# Fitting a nanobody to phosphoribosyl-AMP cyclohydrolase

The site on this Nitrosopumilaceae enzyme, phosphoribosyl-AMP cyclohydrolase, mixes charged side chains, greasy ones and loop backbone. A binder must cover the greasy parts while making up for the water it strips from the polar ones. Every structure and binding outcome here is computed rather than measured.

Target: MLKTINEIDFEKRNGLIPVVVQDINTKDIVMLAYINKNALSKTMDTGNAWFWSTSHNKMWMKGEESGNIQPVKKILVDCDSDAIVYLVDSFKPVCHTGNKSCFHNELQ

Starting nanobody: QVQLVESGGGLVQPGGRLRLSCAASGFLSGIYISQWYRQSPGTERELVAAINTLTGETDYGDSVKGRFTISRDNAKTTVYLEMNSLKPEDTATYYCSAQKGLDEYWGRGTQVTVSS

Numbering is sequential along each chain, not by an antibody scheme. At the outset, the binder's Gln35, Tyr37, Gln99 and Glu104 surround target Lys73, while its Ile33, Leu47 and Leu102 lie against target Pro71, Phe91 and Ile75, respectively.

Each candidate makes swaps in the baseline, the best binder so far. Swaps carry forward only when their candidate becomes the new baseline.

## Ile33Leu/Ala50Val

How does Ile33Leu/Ala50Val look for binding?

Result: Promising; predicted binding improves, and this becomes the baseline. In CDR1, Leu33 covers the same target residues as isoleucine: Gly47, Asn48 and Pro71. In CDR2, Val50 rests against target Ile69 and Phe91, which alanine only grazes, and binder Asp59 gains a hydrogen bond to the Ile69 backbone. Fuller hydrophobic packing is a plausible reason.

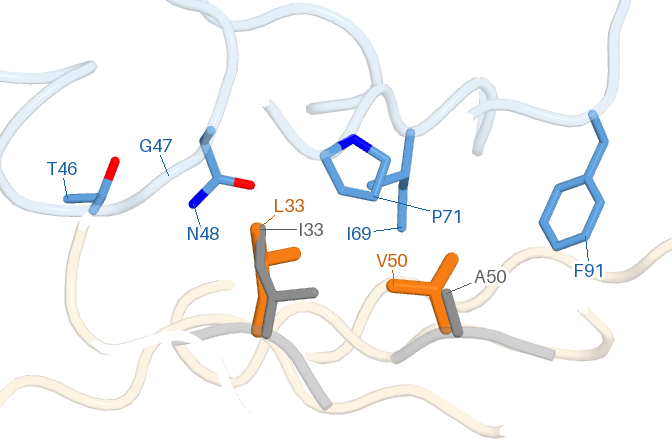
Ile33Leu/Ala50Val beside target Gly47, Asn48, Ile69, Pro71 and Phe91, with old side chains gray, new ones orange and target residues blue. These views use one predicted model apiece and draw its polar contacts as dashes; the text follows the consensus of the predictions, so the two can differ.

## Leu33Ile/Asn52Thr/Glu57Arg/Asp59Gly

Should Leu33Ile/Asn52Thr/Glu57Arg/Asp59Gly bind worse than the baseline?

Result: No, it is predicted to bind better and becomes the baseline. Ile33 returns with the same contacts. In CDR2, Arg57 lies against target Glu64 and Ile69 and hydrogen-bonds to the Glu64 backbone, while Thr52 and Gly59 give up hydrogen bonds to target Asn48 and Ile69. Trading two acids for one base may suit the target's acidic Glu64–Glu65 loop, though no swap is isolated.

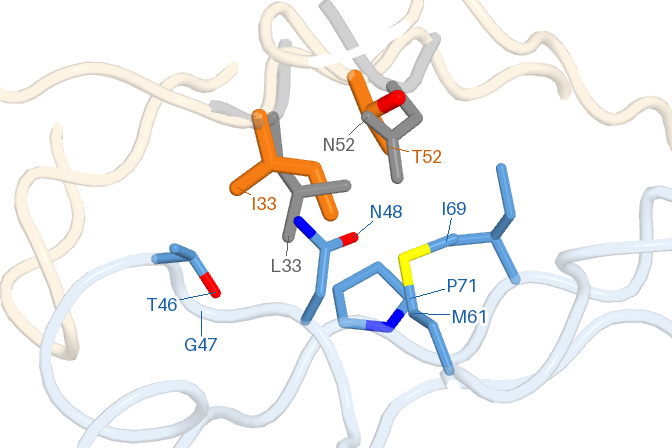
Leu33Ile and Asn52Thr beside target Asn48, Met61, Ile69 and Pro71.

## Thr58Tyr/Gln99Glu

How does Thr58Tyr/Gln99Glu rate as a modification?

Result: Most likely very harmful to binding, with no reliable pose predicted. The baseline's Thr58 is peripheral, but its Gln99, in CDR3, hydrogen-bonds to target Lys73 and the Val72 backbone. Glutamate could attract the lysine, yet lacks glutamine's hydrogen-bond donor. That loss or the bulk of Tyr58 may be responsible.

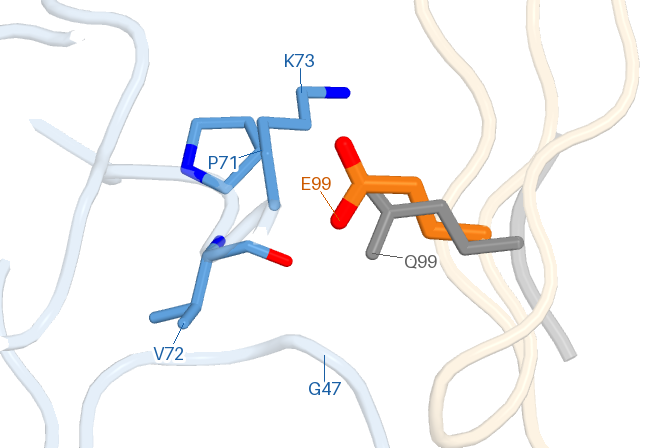
Gln99Glu laid onto the earlier pose, beside target Pro71, Val72 and Lys73.

## Gly30Ser/Ile33Thr

Is binding lower or higher after Gly30Ser/Ile33Thr?

Result: Lower, by prediction. Binder position 30 makes no lasting contact either way. Thr33 hydrogen-bonds to target Asn48 and the Thr46 backbone but loses isoleucine's packing on Gly47 and Pro71. The new bonds apparently fail to repay the lost nonpolar cover.

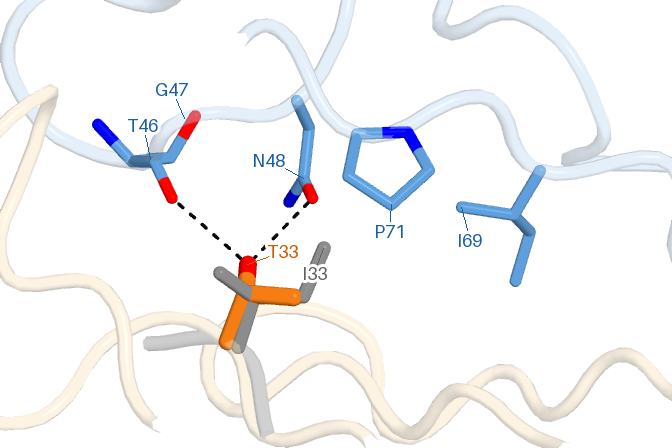
Ile33Thr beside target Thr46, Gly47, Asn48 and Pro71.

## Gly30Glu/Val50Tyr/Gln99Tyr/Leu102Ala

True or false: would Gly30Glu/Val50Tyr/Gln99Tyr/Leu102Ala outperform the baseline?

Result: False; it is predicted to do far worse and finds no dependable pose. Tyrosines replace both the compact Val50, set against target Ile69, Pro71 and Phe91, and the hydrogen-bonding Gln99. Alanine also shortens Leu102, which covers target Val72 and Ile75. Crowding and lost contacts could both contribute.

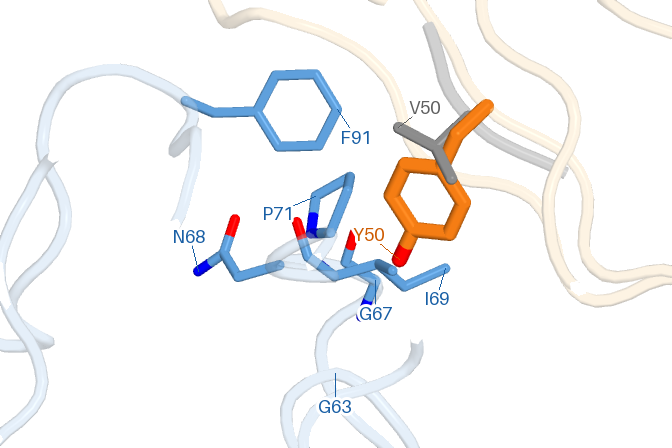
Val50Tyr laid onto the earlier pose, beside target Ile69, Pro71 and Phe91.

## Ile33Ser/Leu54Gln/Gly59Tyr/Gly101Phe

What is the binding outlook for Ile33Ser/Leu54Gln/Gly59Tyr/Gly101Phe?

Result: Very poor; predicted binding falls sharply, and the pose is uncertain. Serine removes the bulk that Ile33 sets against target Pro71, while Gln54 replaces a lightly engaged leucine. Aromatic rings replace two glycines that skim the target, perhaps where there is little room.

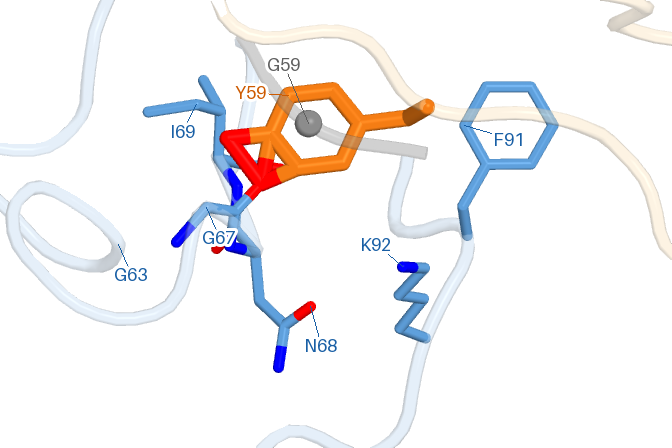
Gly59Tyr beside target Gly67, Ile69, Phe91 and Lys92.

## Val50Ser/Gly59Ser/Leu102Glu/Glu104Val

Should we expect weaker binding from Val50Ser/Gly59Ser/Leu102Glu/Glu104Val?

Result: Yes, far weaker in the prediction, with no convincing pose. The binder's hydrophobic Val50 and Leu102 both turn polar, and Val104 cannot form glutamate's salt bridge to target Lys73. With so many likely mismatches, the effect of Ser59 is unknown.

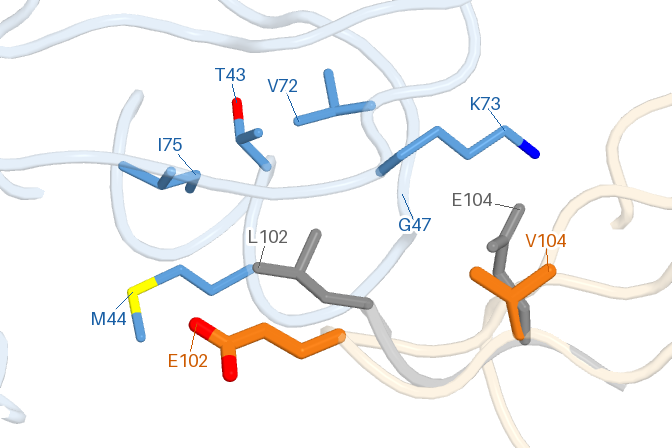
Leu102Glu and Glu104Val laid onto the earlier pose, beside target Val72, Lys73 and Ile75.

## Gly59Asp/Glu104Asp

How would you rate Gly59Asp/Glu104Asp for binding?

Result: Harmful, according to the prediction. Asp59 gains packing on target Gly67, Asn68 and Phe91, plus a salt bridge to Lys92. The shorter Asp104 keeps its salt bridge to target Lys73 but no longer lies along that side chain. Lost packing or the cost of partly burying Asp59 may matter, but the contacts alone do not explain the decline.

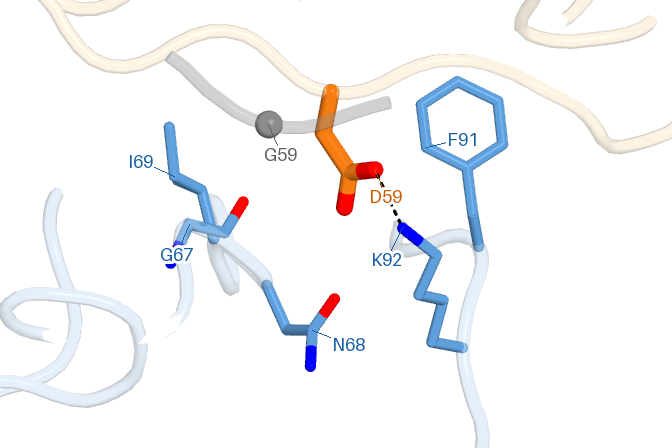
Gly59Asp beside target Gly67, Asn68, Phe91 and Lys92.

## Tyr32Val/Leu102Thr

Does Tyr32Val/Leu102Thr lower or raise binding?

Result: It lowers predicted binding. Val32, like the tyrosine, sits on target Thr46. Thr102 touches target Val72 and Lys73 but loses Ile75, suggesting that leucine's nonpolar reach matters, although the smaller residue at 32 may also cost something.

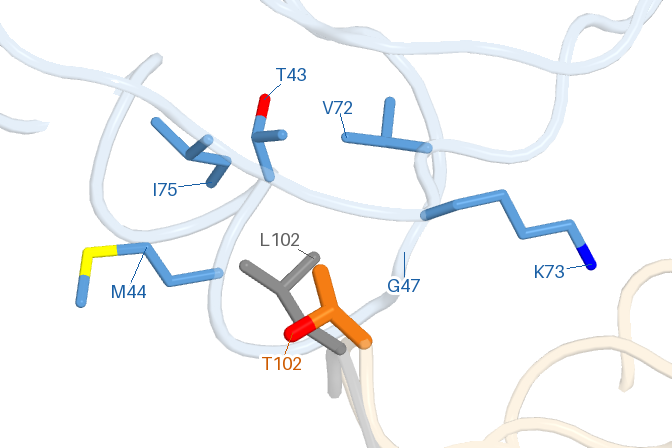
Leu102Thr beside target Val72, Lys73 and Ile75.

## Tyr32His/Ile33Pro/Arg57Lys/Gln99Phe

True or false: would Tyr32His/Ile33Pro/Arg57Lys/Gln99Phe beat the baseline?

Result: False; predicted binding is much weaker. His32 and Pro33 lose steady contact with the target. Lys57 lies on target Met61 and Ile69 without arginine's bond to the Glu64 backbone, and Phe99 rests on Lys73 without glutamine's hydrogen bonds. New contacts from binder Thr52 and Thr53 apparently cannot compensate.

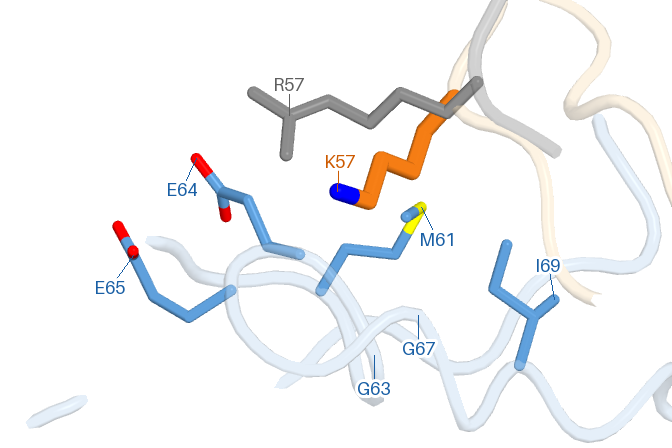
Arg57Lys beside target Met61, Glu64 and Ile69.

## Thr52Asn/Leu102Val

How does binding look with Thr52Asn/Leu102Val?

Result: Very poor; it is predicted to drop steeply, and no trustworthy pose emerges. Asn52 restores a starting residue near target Asn48, Met61 and Ile69. Val102 stays hydrophobic but may be too short to span target Val72 and Ile75. The two effects cannot be separated.

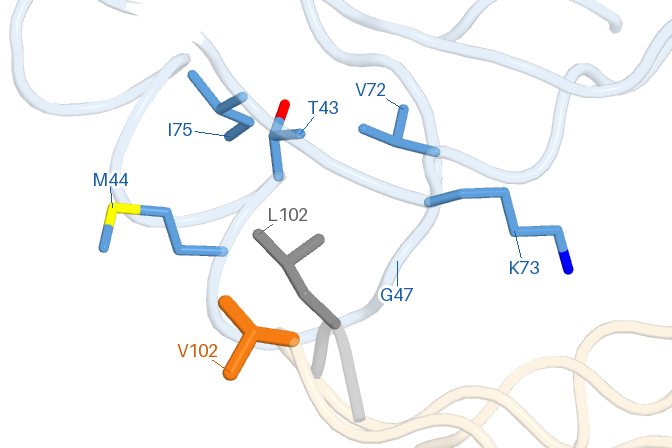
Leu102Val laid onto the earlier pose, beside target Val72, Lys73 and Ile75.

## Gln35Arg/Gly59Ala

Is Gln35Arg/Gly59Ala expected to bind worse than the baseline?

Result: Yes, it is predicted to be far worse. Gln35 hydrogen-bonds to target Lys73, whereas Arg35 puts a positive charge beside it, and binder Gln99 loses its own bond to that lysine. Repulsion probably outweighs any help from Ala59's new contact with target Phe91.

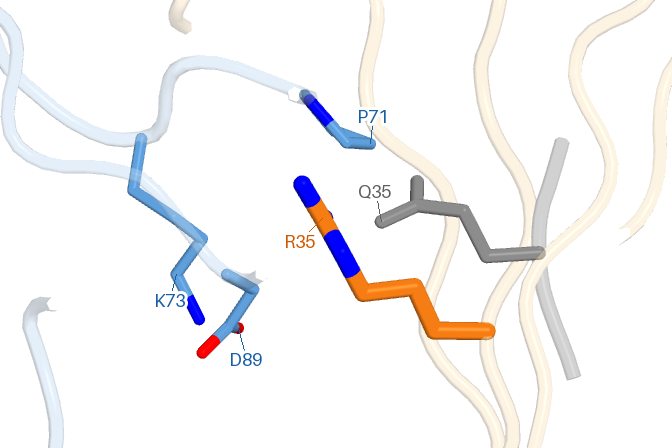
Gln35Arg beside target Pro71, Lys73 and Asp89.

## Thr52Val/Leu54Glu

How does Thr52Val/Leu54Glu rate for binding?

Result: Beneficial, by prediction, and this becomes the baseline. Valine has a methyl in place of threonine's hydroxyl and settles against target Met61 and Ile69. Glu54 forms a salt bridge with target Lys42, which leucine only brushes. Binder Arg57 and Gly101 also gain hydrogen bonds to the backbone of target Ser66 and Asp45, respectively. Both swaps match their neighbors chemically, so either or both may contribute.

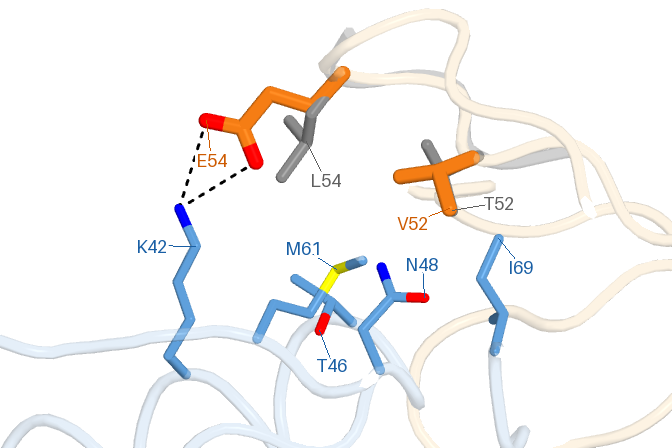
Thr52Val/Leu54Glu beside target Lys42, Met61 and Ile69.

## Ile33Ser/Val52Asn/Arg57Glu/Gly59Asp

Is binding lower or higher with Ile33Ser/Val52Asn/Arg57Glu/Gly59Asp?

Result: Much lower, as modelled. Ser33 only skims target Pro71, and Asn52 trades packing on Ile69 for a hydrogen bond to Asn48. Arg57's bonds to the backbone of target Gly63, Glu65 and Ser66 give way to one from Glu57 to Glu64. Asp59 adds backbone bonds, but thinner packing and extra negative charge near an acidic loop probably cost more.

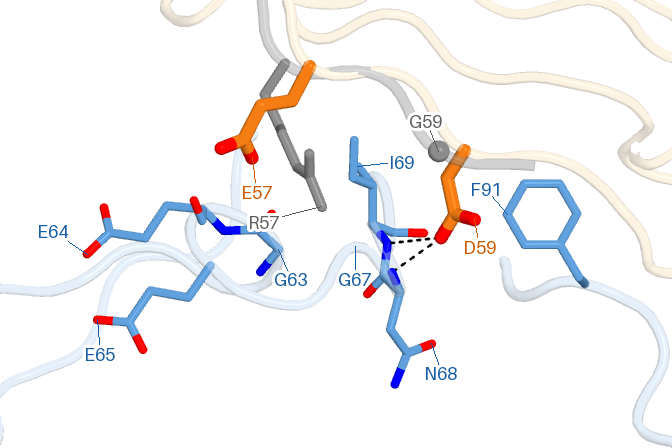
Arg57Glu and Gly59Asp beside target Gly63, Glu64, Glu65, Asn68 and Ile69.

## Gln35Tyr/Val50Ile/Gly59Phe/Gly101Ser

True or false: would Gln35Tyr/Val50Ile/Gly59Phe/Gly101Ser improve on the baseline?

Result: False; predicted binding is far weaker, and the pose shifts. Tyr35 moves to target Phe91, Ile50 scarcely makes contact, and Phe59 lies along the target's Glu64–Gly67 loop. Ser101 adds a backbone bond to target Gly47, but binder Tyr37 loses its bonds to Lys73 and Asp89. The added bulk seems to push the binder out of register.

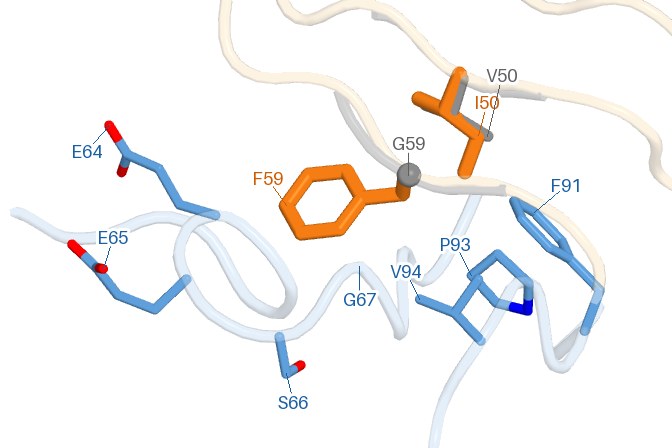
Gly59Phe and Val50Ile, with the old binder laid onto the new pose, beside target Glu64, Glu65, Ser66, Gly67 and Phe91.

## Val52Asn/Leu102Ile

What is the outlook for Val52Asn/Leu102Ile?

Result: Very poor; predicted binding deteriorates badly, leaving the pose unresolved. Asn52 puts a polar amide where valine meets target Met61 and Ile69. Ile102 matches leucine's size but branches nearer the backbone, which may spoil the fit to target Val72 and Ile75. Either could be the cause.

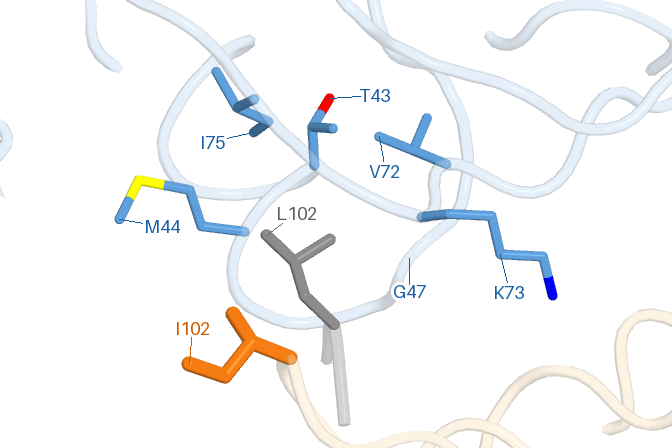
Leu102Ile laid onto the earlier pose, beside target Val72, Lys73 and Ile75.

## Tyr32Leu/Leu102Pro

Should Tyr32Leu/Leu102Pro bind less well than the baseline?

Result: Yes, it is predicted to bind far less well. Leu32 keeps target Thr46 and adds Asp45, but Pro102 loses contact with Val72 and Ile75. The neighboring Gly101 also loses its backbone bond to target Asp45, so proline may be distorting CDR3.

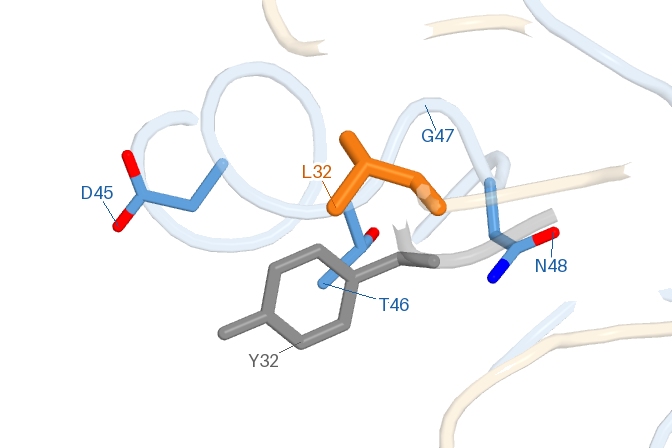
Tyr32Leu beside target Asp45 and Thr46.

## Gln99Leu/Gly101Asp

How would you rate Gln99Leu/Gly101Asp as a modification?

Result: Most likely harmful to predicted binding. Leu99 lies against target Gly47, Pro71 and Lys73 but cannot make glutamine's side-chain hydrogen bonds. Asp101 loses glycine's backbone bond to target Asp45 and brings a like charge close to it. Both changes plausibly hurt.

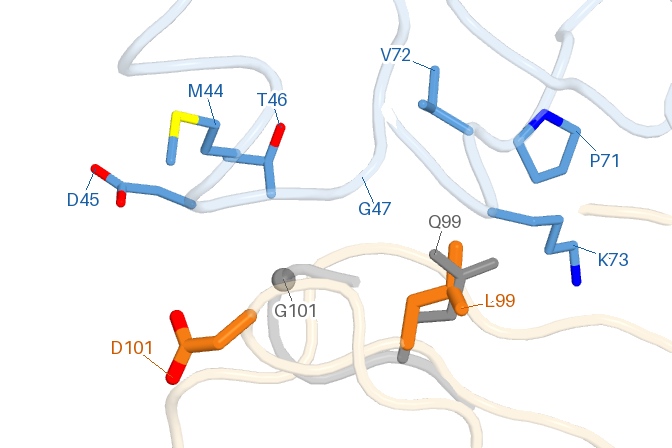
Gln99Leu/Gly101Asp beside target Asp45, Pro71, Val72 and Lys73.

## The resulting design

The best design is the Thr52Val/Leu54Glu candidate, which differs from the start by Ala50Val/Asn52Val/Leu54Glu/Glu57Arg/Asp59Gly. It is predicted to bind far better than the starting nanobody, with a confidently modelled interface.

Final sequence: QVQLVESGGGLVQPGGRLRLSCAASGFLSGIYISQWYRQSPGTERELVAVIVTETGRTGYGDSVKGRFTISRDNAKTTVYLEMNSLKPEDTATYYCSAQKGLDEYWGRGTQVTVSS

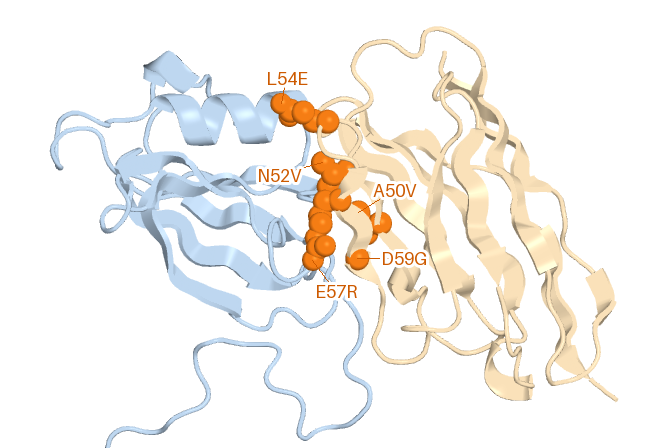
The whole final complex, with the target pale blue, the binder pale orange and side chains that differ from the start as orange spheres.

## What this target wants

Every candidate combines swaps, so single-position preferences are inferences.

The predictions favor surrounding target Lys73 with hydrogen-bond acceptors and an acid: binder Gln35, Tyr37, Gln99 and Glu104. Gln99 also reaches the target's Val72 backbone, and Tyr37 its Asp89.

They favor well-fitted hydrophobic side chains nearby: isoleucine or leucine at binder position 33 on target Pro71, Leu47 and Val50 on Phe91, and Val52 on Met61 and Ile69. Binder Tyr32 covers target Thr46, and Leu102 spans Val72 and Ile75; every candidate replacing either scores below its baseline.

At the edges, they favor binder Glu54 opposite target Lys42, Arg57 along the backbone of the acidic loop, and glycines at 59 and 101.

They disfavor positive charge beside target Lys73, negative charge beside Asp45, bulky replacements for the two glycines, and trading hydrophobic packing for extra hydrogen bonds.